The target is an orphan protein, or possibly one domain of it. The binder, a nanobody, meets it at a site made of helices and neighboring loops.

Target sequence: MNIQKALAQFITFGSEKDEAIAVIVSAAAAKQPLFTLSTSIMLNVFERCLHNEIALDDLELWANVIEARDDIDCAECEGVIYALSNSEQMGELNHEKLAKLATLLQE

Starting nanobody: QVQLQESGGGLVQPGGSLRLSCAASGTIISNLDIGWYRQAPGKERELVASIYVQDVTDYAESVEGRFTISRDNVKNTLYLQMNSLKPEDTAMYYCRDYGTRSWGQGTQVTVSS

Numbering runs sequentially along each chain, with no antibody scheme, and every edit is in the binder. Nothing here is measured in a lab: all structures and outcomes are computed predictions.

## Variant 1

Problem: What does D58E, in CDR2, do to the starting design?

Solution: It is predicted to strengthen binding and becomes the running best. Asp58 hydrogen-bonds to target Gln9 and Ser15, whereas the longer Glu58 bonds to target Thr12, still resting against Gly14. Binder framework residues also gain contacts with target His51, Asn52 and Glu53, so the benefit may not be purely local.

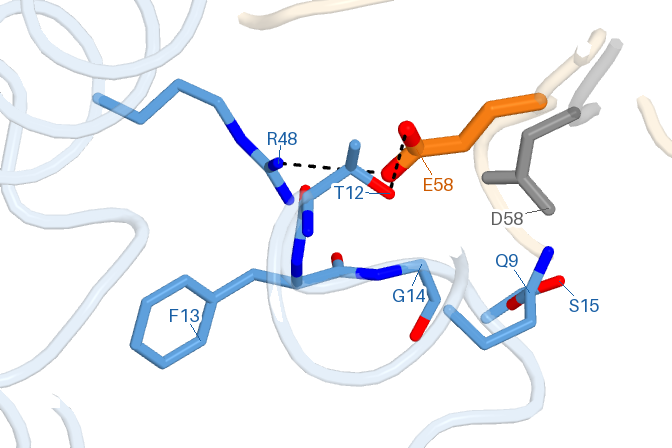
D58E near target Gln9, Thr12, Gly14 and Ser15, with the old side chain gray, the new one orange and target residues blue. Only one of the repeated predictions is pictured each time, with dashes for its possible hydrogen bonds; only those that persist from model to model count as bonds in the text.

## Variant 2

Problem: How does D33G, in CDR1, fare?

Solution: The calculation strongly disfavors it. Asp33 hydrogen-bonds to target Ser38 and Ser40. Glycine has no side chain to accept bonds from their hydroxyls, which may be why no reliable complex emerges.

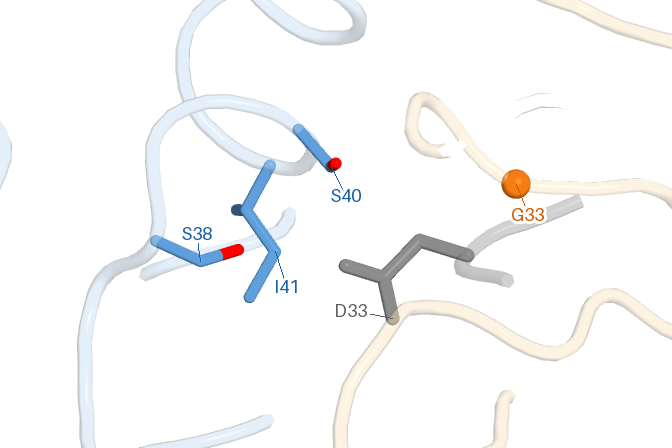
D33G beside target Ser38, Ser40 and Ile41.

## Variant 3

Problem: What follows from R101F, in CDR3?

Solution: Binding is predicted to weaken greatly. Arg101 lies against target Gln106, while Phe101 meets target Leu43 and Glu47. A ring suits leucine, but the framework contacts gained with D58E disappear, perhaps outweighing that fit.

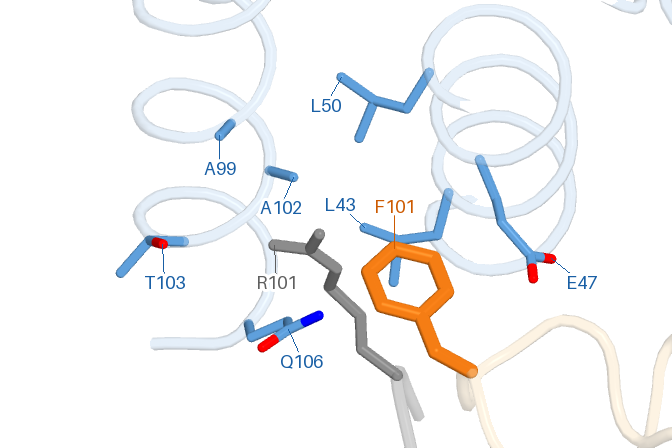
R101F with target Leu43, Glu47 and Gln106.

## Variant 4

Problem: What is the effect of S50V+Y59L+R101I?

Solution: The set is heavily disfavored. Ser50 and Tyr59 only graze target Asn44 and Ser15, respectively, and none of the three replacements holds a lasting contact. The binder shifts, losing hydrogen bonds from Asp33 to target Ser40 and from Tyr37 to target Asn44. No single edit can be blamed.

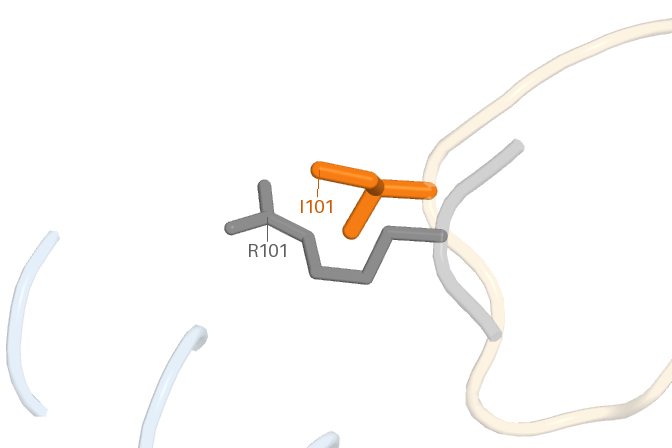
R101I, with the old binder laid onto the new pose and no target residue close enough to draw.

## Variant 5

Problem: How does E58H compare with the running best?

Solution: It is predicted to weaken binding sharply, and its placement is uncertain. Histidine is rigid and usually neutral, and probably cannot reproduce the flexible carboxylate's hydrogen bond to target Thr12.

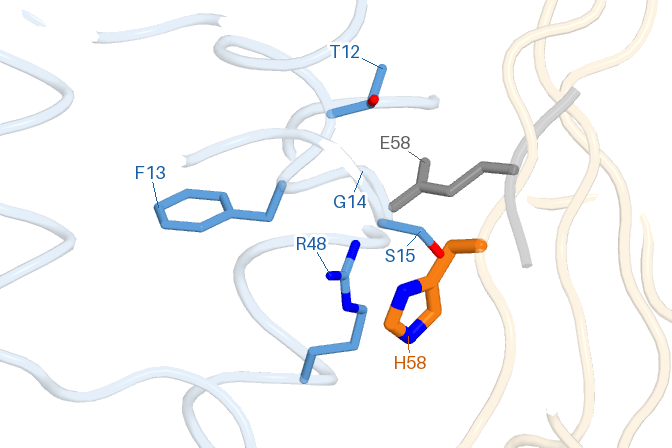
E58H near target Thr12, Gly14 and Ser15.

## Variant 6

Problem: What happens with R96G, in CDR3?

Solution: The calculation disfavors it by a wide margin. Arg96 lies against target Glu47 and forms a salt bridge with it. Glycine offers neither bulk nor charge, and the lack of a dependable pose suggests that this pairing anchors the binder.

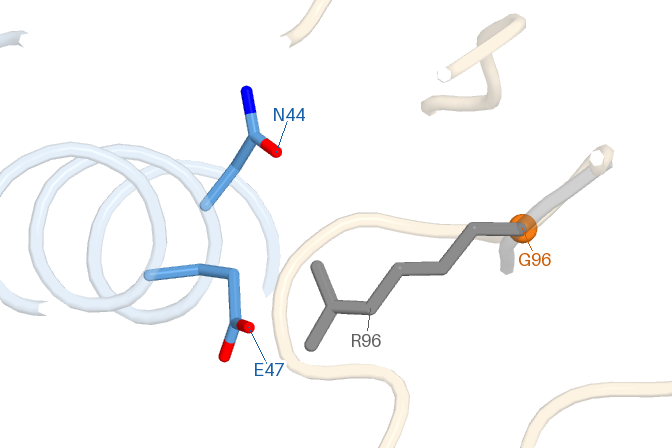
R96G laid onto the earlier pose, with target Asn44 and Glu47.

## Variant 7

Problem: Where does Y52I+R96K+R101Y lead?

Solution: Predicted binding is much weaker, with no trustworthy pose. Isoleucine removes the Tyr52 ring from target Thr12 and Ile41, and lysine keeps the charge facing target Glu47 but shortens its reach. Either, or the edit at 101, could be responsible.

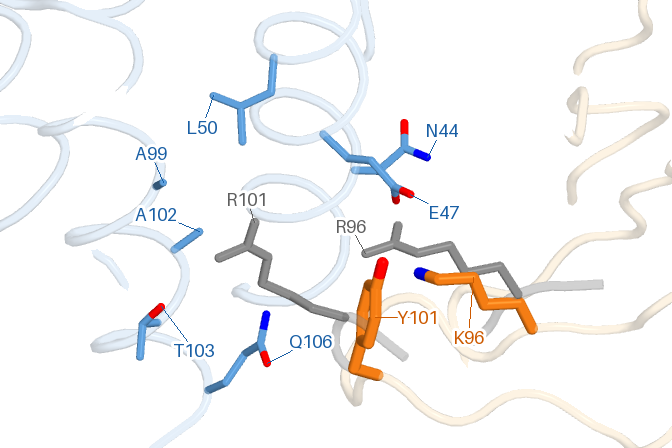
R101Y and R96K with target Asn44, Glu47 and Gln106.

## Variant 8

Problem: What does the methyl group added by G99A do?

Solution: It is predicted to weaken binding considerably. The Gly99 backbone hydrogen-bonds to target Gln106, whereas Ala99 merely brushes target Ser40, Leu43 and Gln106. This part of CDR3 may need glycine's small size or backbone freedom.

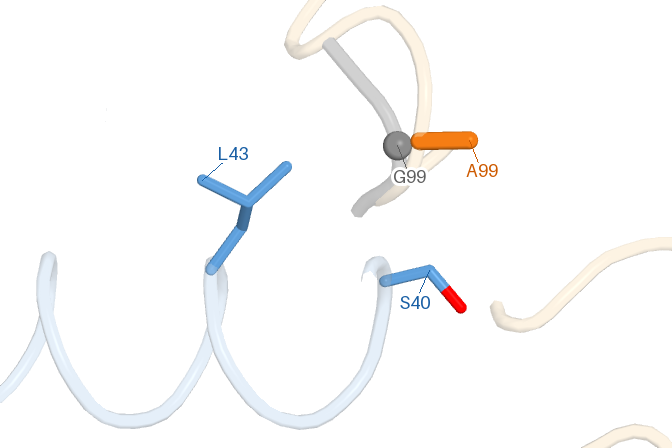
G99A beside target Ser40 and Leu43.

## Variant 9

Problem: How is Y52N+T57A+G99N judged?

Solution: It is strongly disfavored and cannot be placed with confidence. Thr57 has no stable contact to lose, so the likelier causes are a small polar group replacing the ring on target Ile41 and a side chain replacing Gly99. Their effects are not separated.

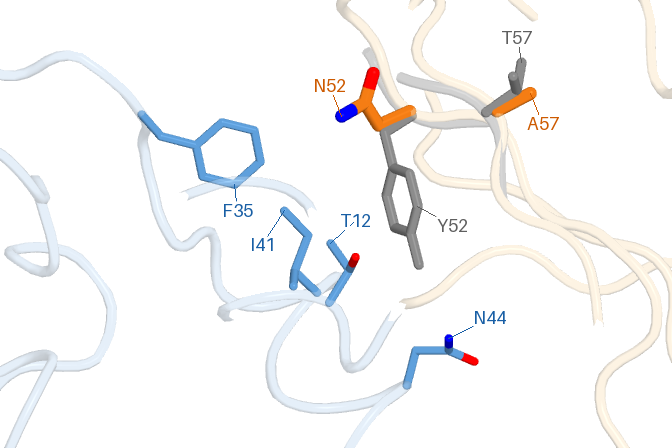
Y52N and T57A laid onto the earlier pose, with target Thr12, Phe35 and Ile41.

## Variant 10

Problem: What comes of Q54G+E58D+Y98L?

Solution: Binding is predicted to weaken markedly, and the binder moves. Gly54 gives up glutamine's contacts with target Phe35 and Thr36. Asp58 bonds to target Gln9 instead of Thr12, and Leu98 keeps target Asn44 but loses Ser40. Each smaller side chain may contribute.

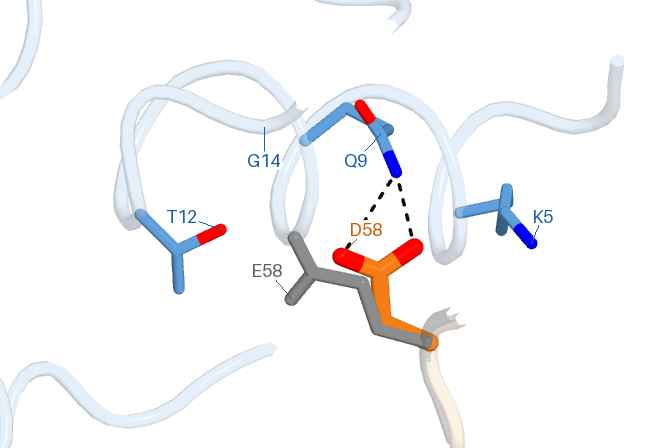
E58D, with the old binder laid onto the new pose, near target Lys5, Gln9 and Thr12.

## Variant 11

Problem: What is the outcome of Y52K+Q54L+E58D?

Solution: The calculation weighs heavily against it and finds no convincing pose. Lysine could bring charge against hydrophobic target Ile41, leucine cannot make glutamine's hydrogen bond to the target Thr36 backbone, and aspartate undoes the first edit. Any of these might matter.

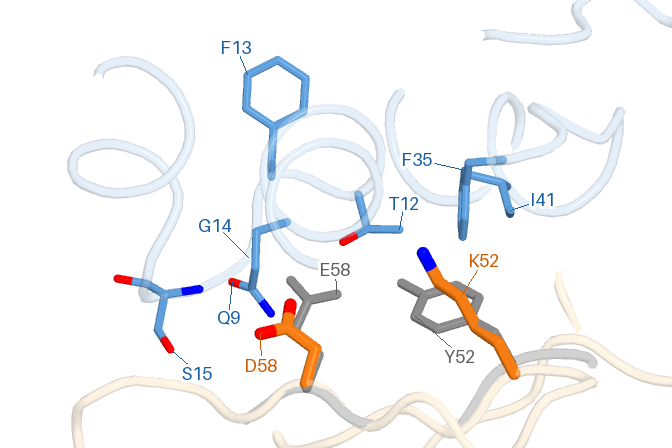
E58D and Y52K laid onto the earlier pose, with target Thr12, Phe35 and Ile41.

## Variant 12

Problem: What does Q54G do alone?

Solution: It is predicted to weaken binding severely, leaving the pose unsettled. This suggests that the running best relies on Gln54 resting against the target's Phe35–Thr36 loop and bonding to its backbone.

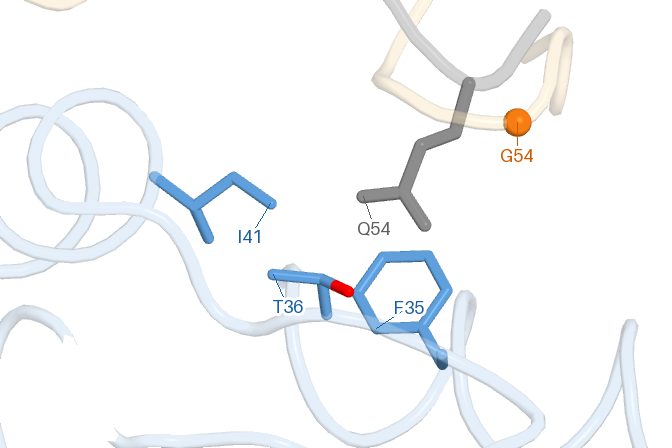
Q54G beside target Phe35 and Thr36.

## Variant 13

Problem: How does Y59I, in CDR2, perform?

Solution: Predicted binding is essentially unchanged, and the edit is not kept. Both side chains only skim target Ser15. A hydrogen bond from binder Glu64 to that serine goes, at little apparent cost.

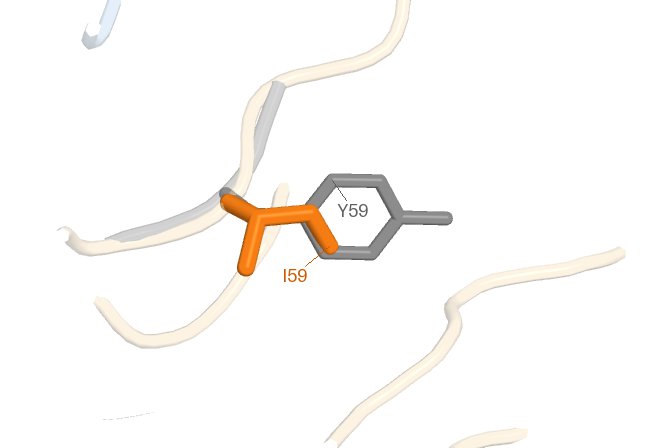
Y59I, with no target residue close enough to draw.

## Variant 14

Problem: What results from R101L?

Solution: It is strongly disfavored. Leucine replaces the arginine lying against target Gln106, and no credible complex is found. Hydrophobic character alone seems insufficient here, though the contacts do not explain so large a loss.

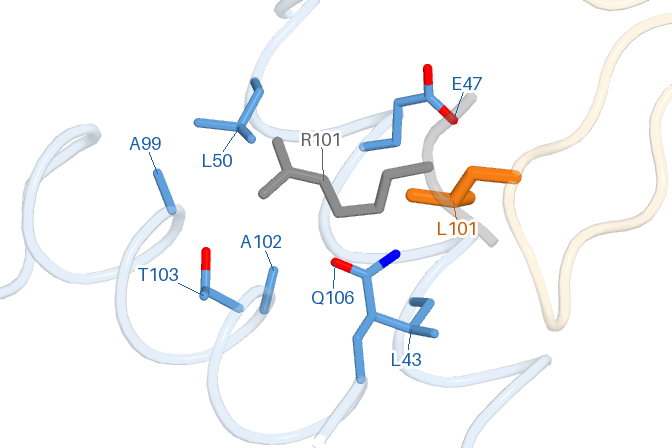
R101L with target Leu43, Glu47 and Gln106.

## Variant 15

Problem: What does Y52F+V56I+R101F do?

Solution: It is predicted to strengthen binding, and all three edits join the running best. In a shifted pose, Phe52 keeps target Thr12 and Ile41 and adds Phe35. Ile56 trades valine's contact with target Ala8 for Gln4 and Phe35, while Phe101 lies on target Leu43 and Glu47.

Better hydrophobic packing around target Phe35 plausibly offsets the hydrogen bonds lost to target Asn44 and Asn52, but no edit earns sole credit. R101F alone is strongly disfavored, so its effect appears to depend on the accompanying edits.

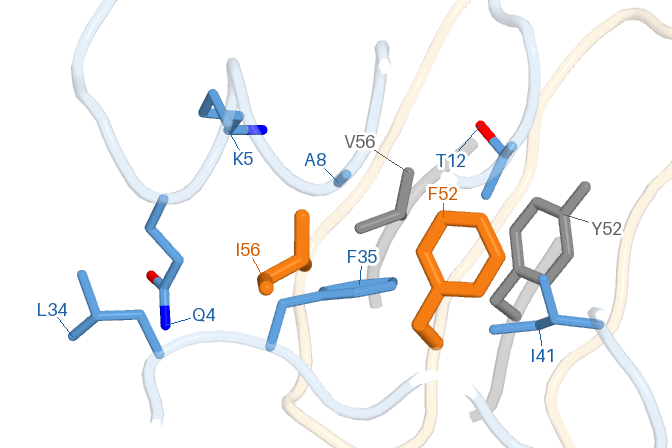
Y52F and V56I with target Gln4, Thr12, Phe35 and Ile41.

## Variant 16

Problem: How does D55G, in CDR2, affect the running best?

Solution: The calculation favors it, and it is carried forward. Neither residue steadily touches the target, so contacts do not explain the gain. Glycine may let the loop turn more easily.

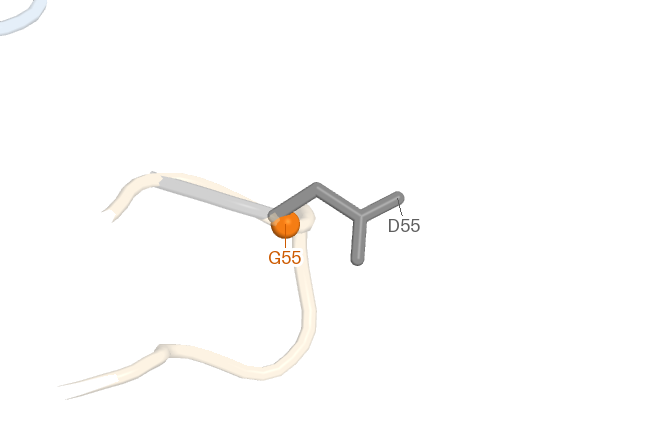
D55G, with no target residue close enough to draw.

## What the target wants

The overall best carries Y52F+D55G+V56I+D58E+R101F. It is strongly favored over the start, and its interface is predicted with confidence.

Final nanobody: QVQLQESGGGLVQPGGSLRLSCAASGTIISNLDIGWYRQAPGKERELVASIFVQGITEYAESVEGRFTISRDNVKNTLYLQMNSLKPEDTAMYYCRDYGTFSWGQGTQVTVSS

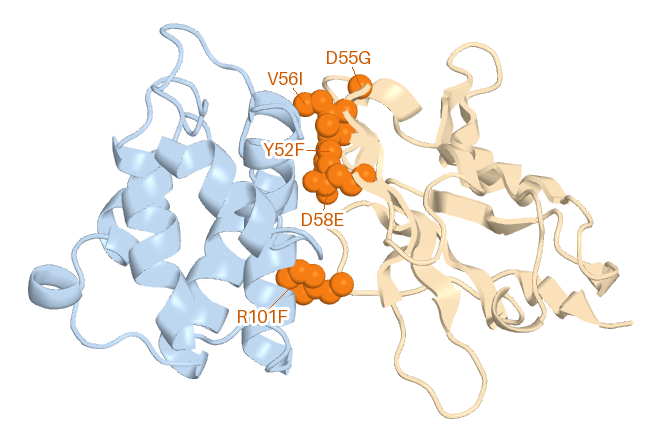
The final complex, with the target pale blue, the binder pale orange and side chains that differ from the start as orange spheres.

The predictions favor polar anchors combined with hydrophobic packing. The anchors are binder Asp33, bonding to target Ser38; Glu58, bonding to target Gln9 and Thr12; and Arg96, pairing with target Glu47. For packing, binder Phe52 and Ile56 meet the patch around target Phe35, and Tyr98 covers target Ser40, Ile41 and Asn44. Binder Phe101 lies on target Leu43, Glu47 and Ala102, but is favored only together with the edits at 52 and 56.

Glycine is preferred at binder positions 55 and 99, while 59 tolerates isoleucine. The predictions argue against glycine at 33, 54 or 96, histidine at 58, and a lone swap to leucine or phenylalanine at 101. Every variant lacking a ring at 52 is also disfavored, though each carries other edits.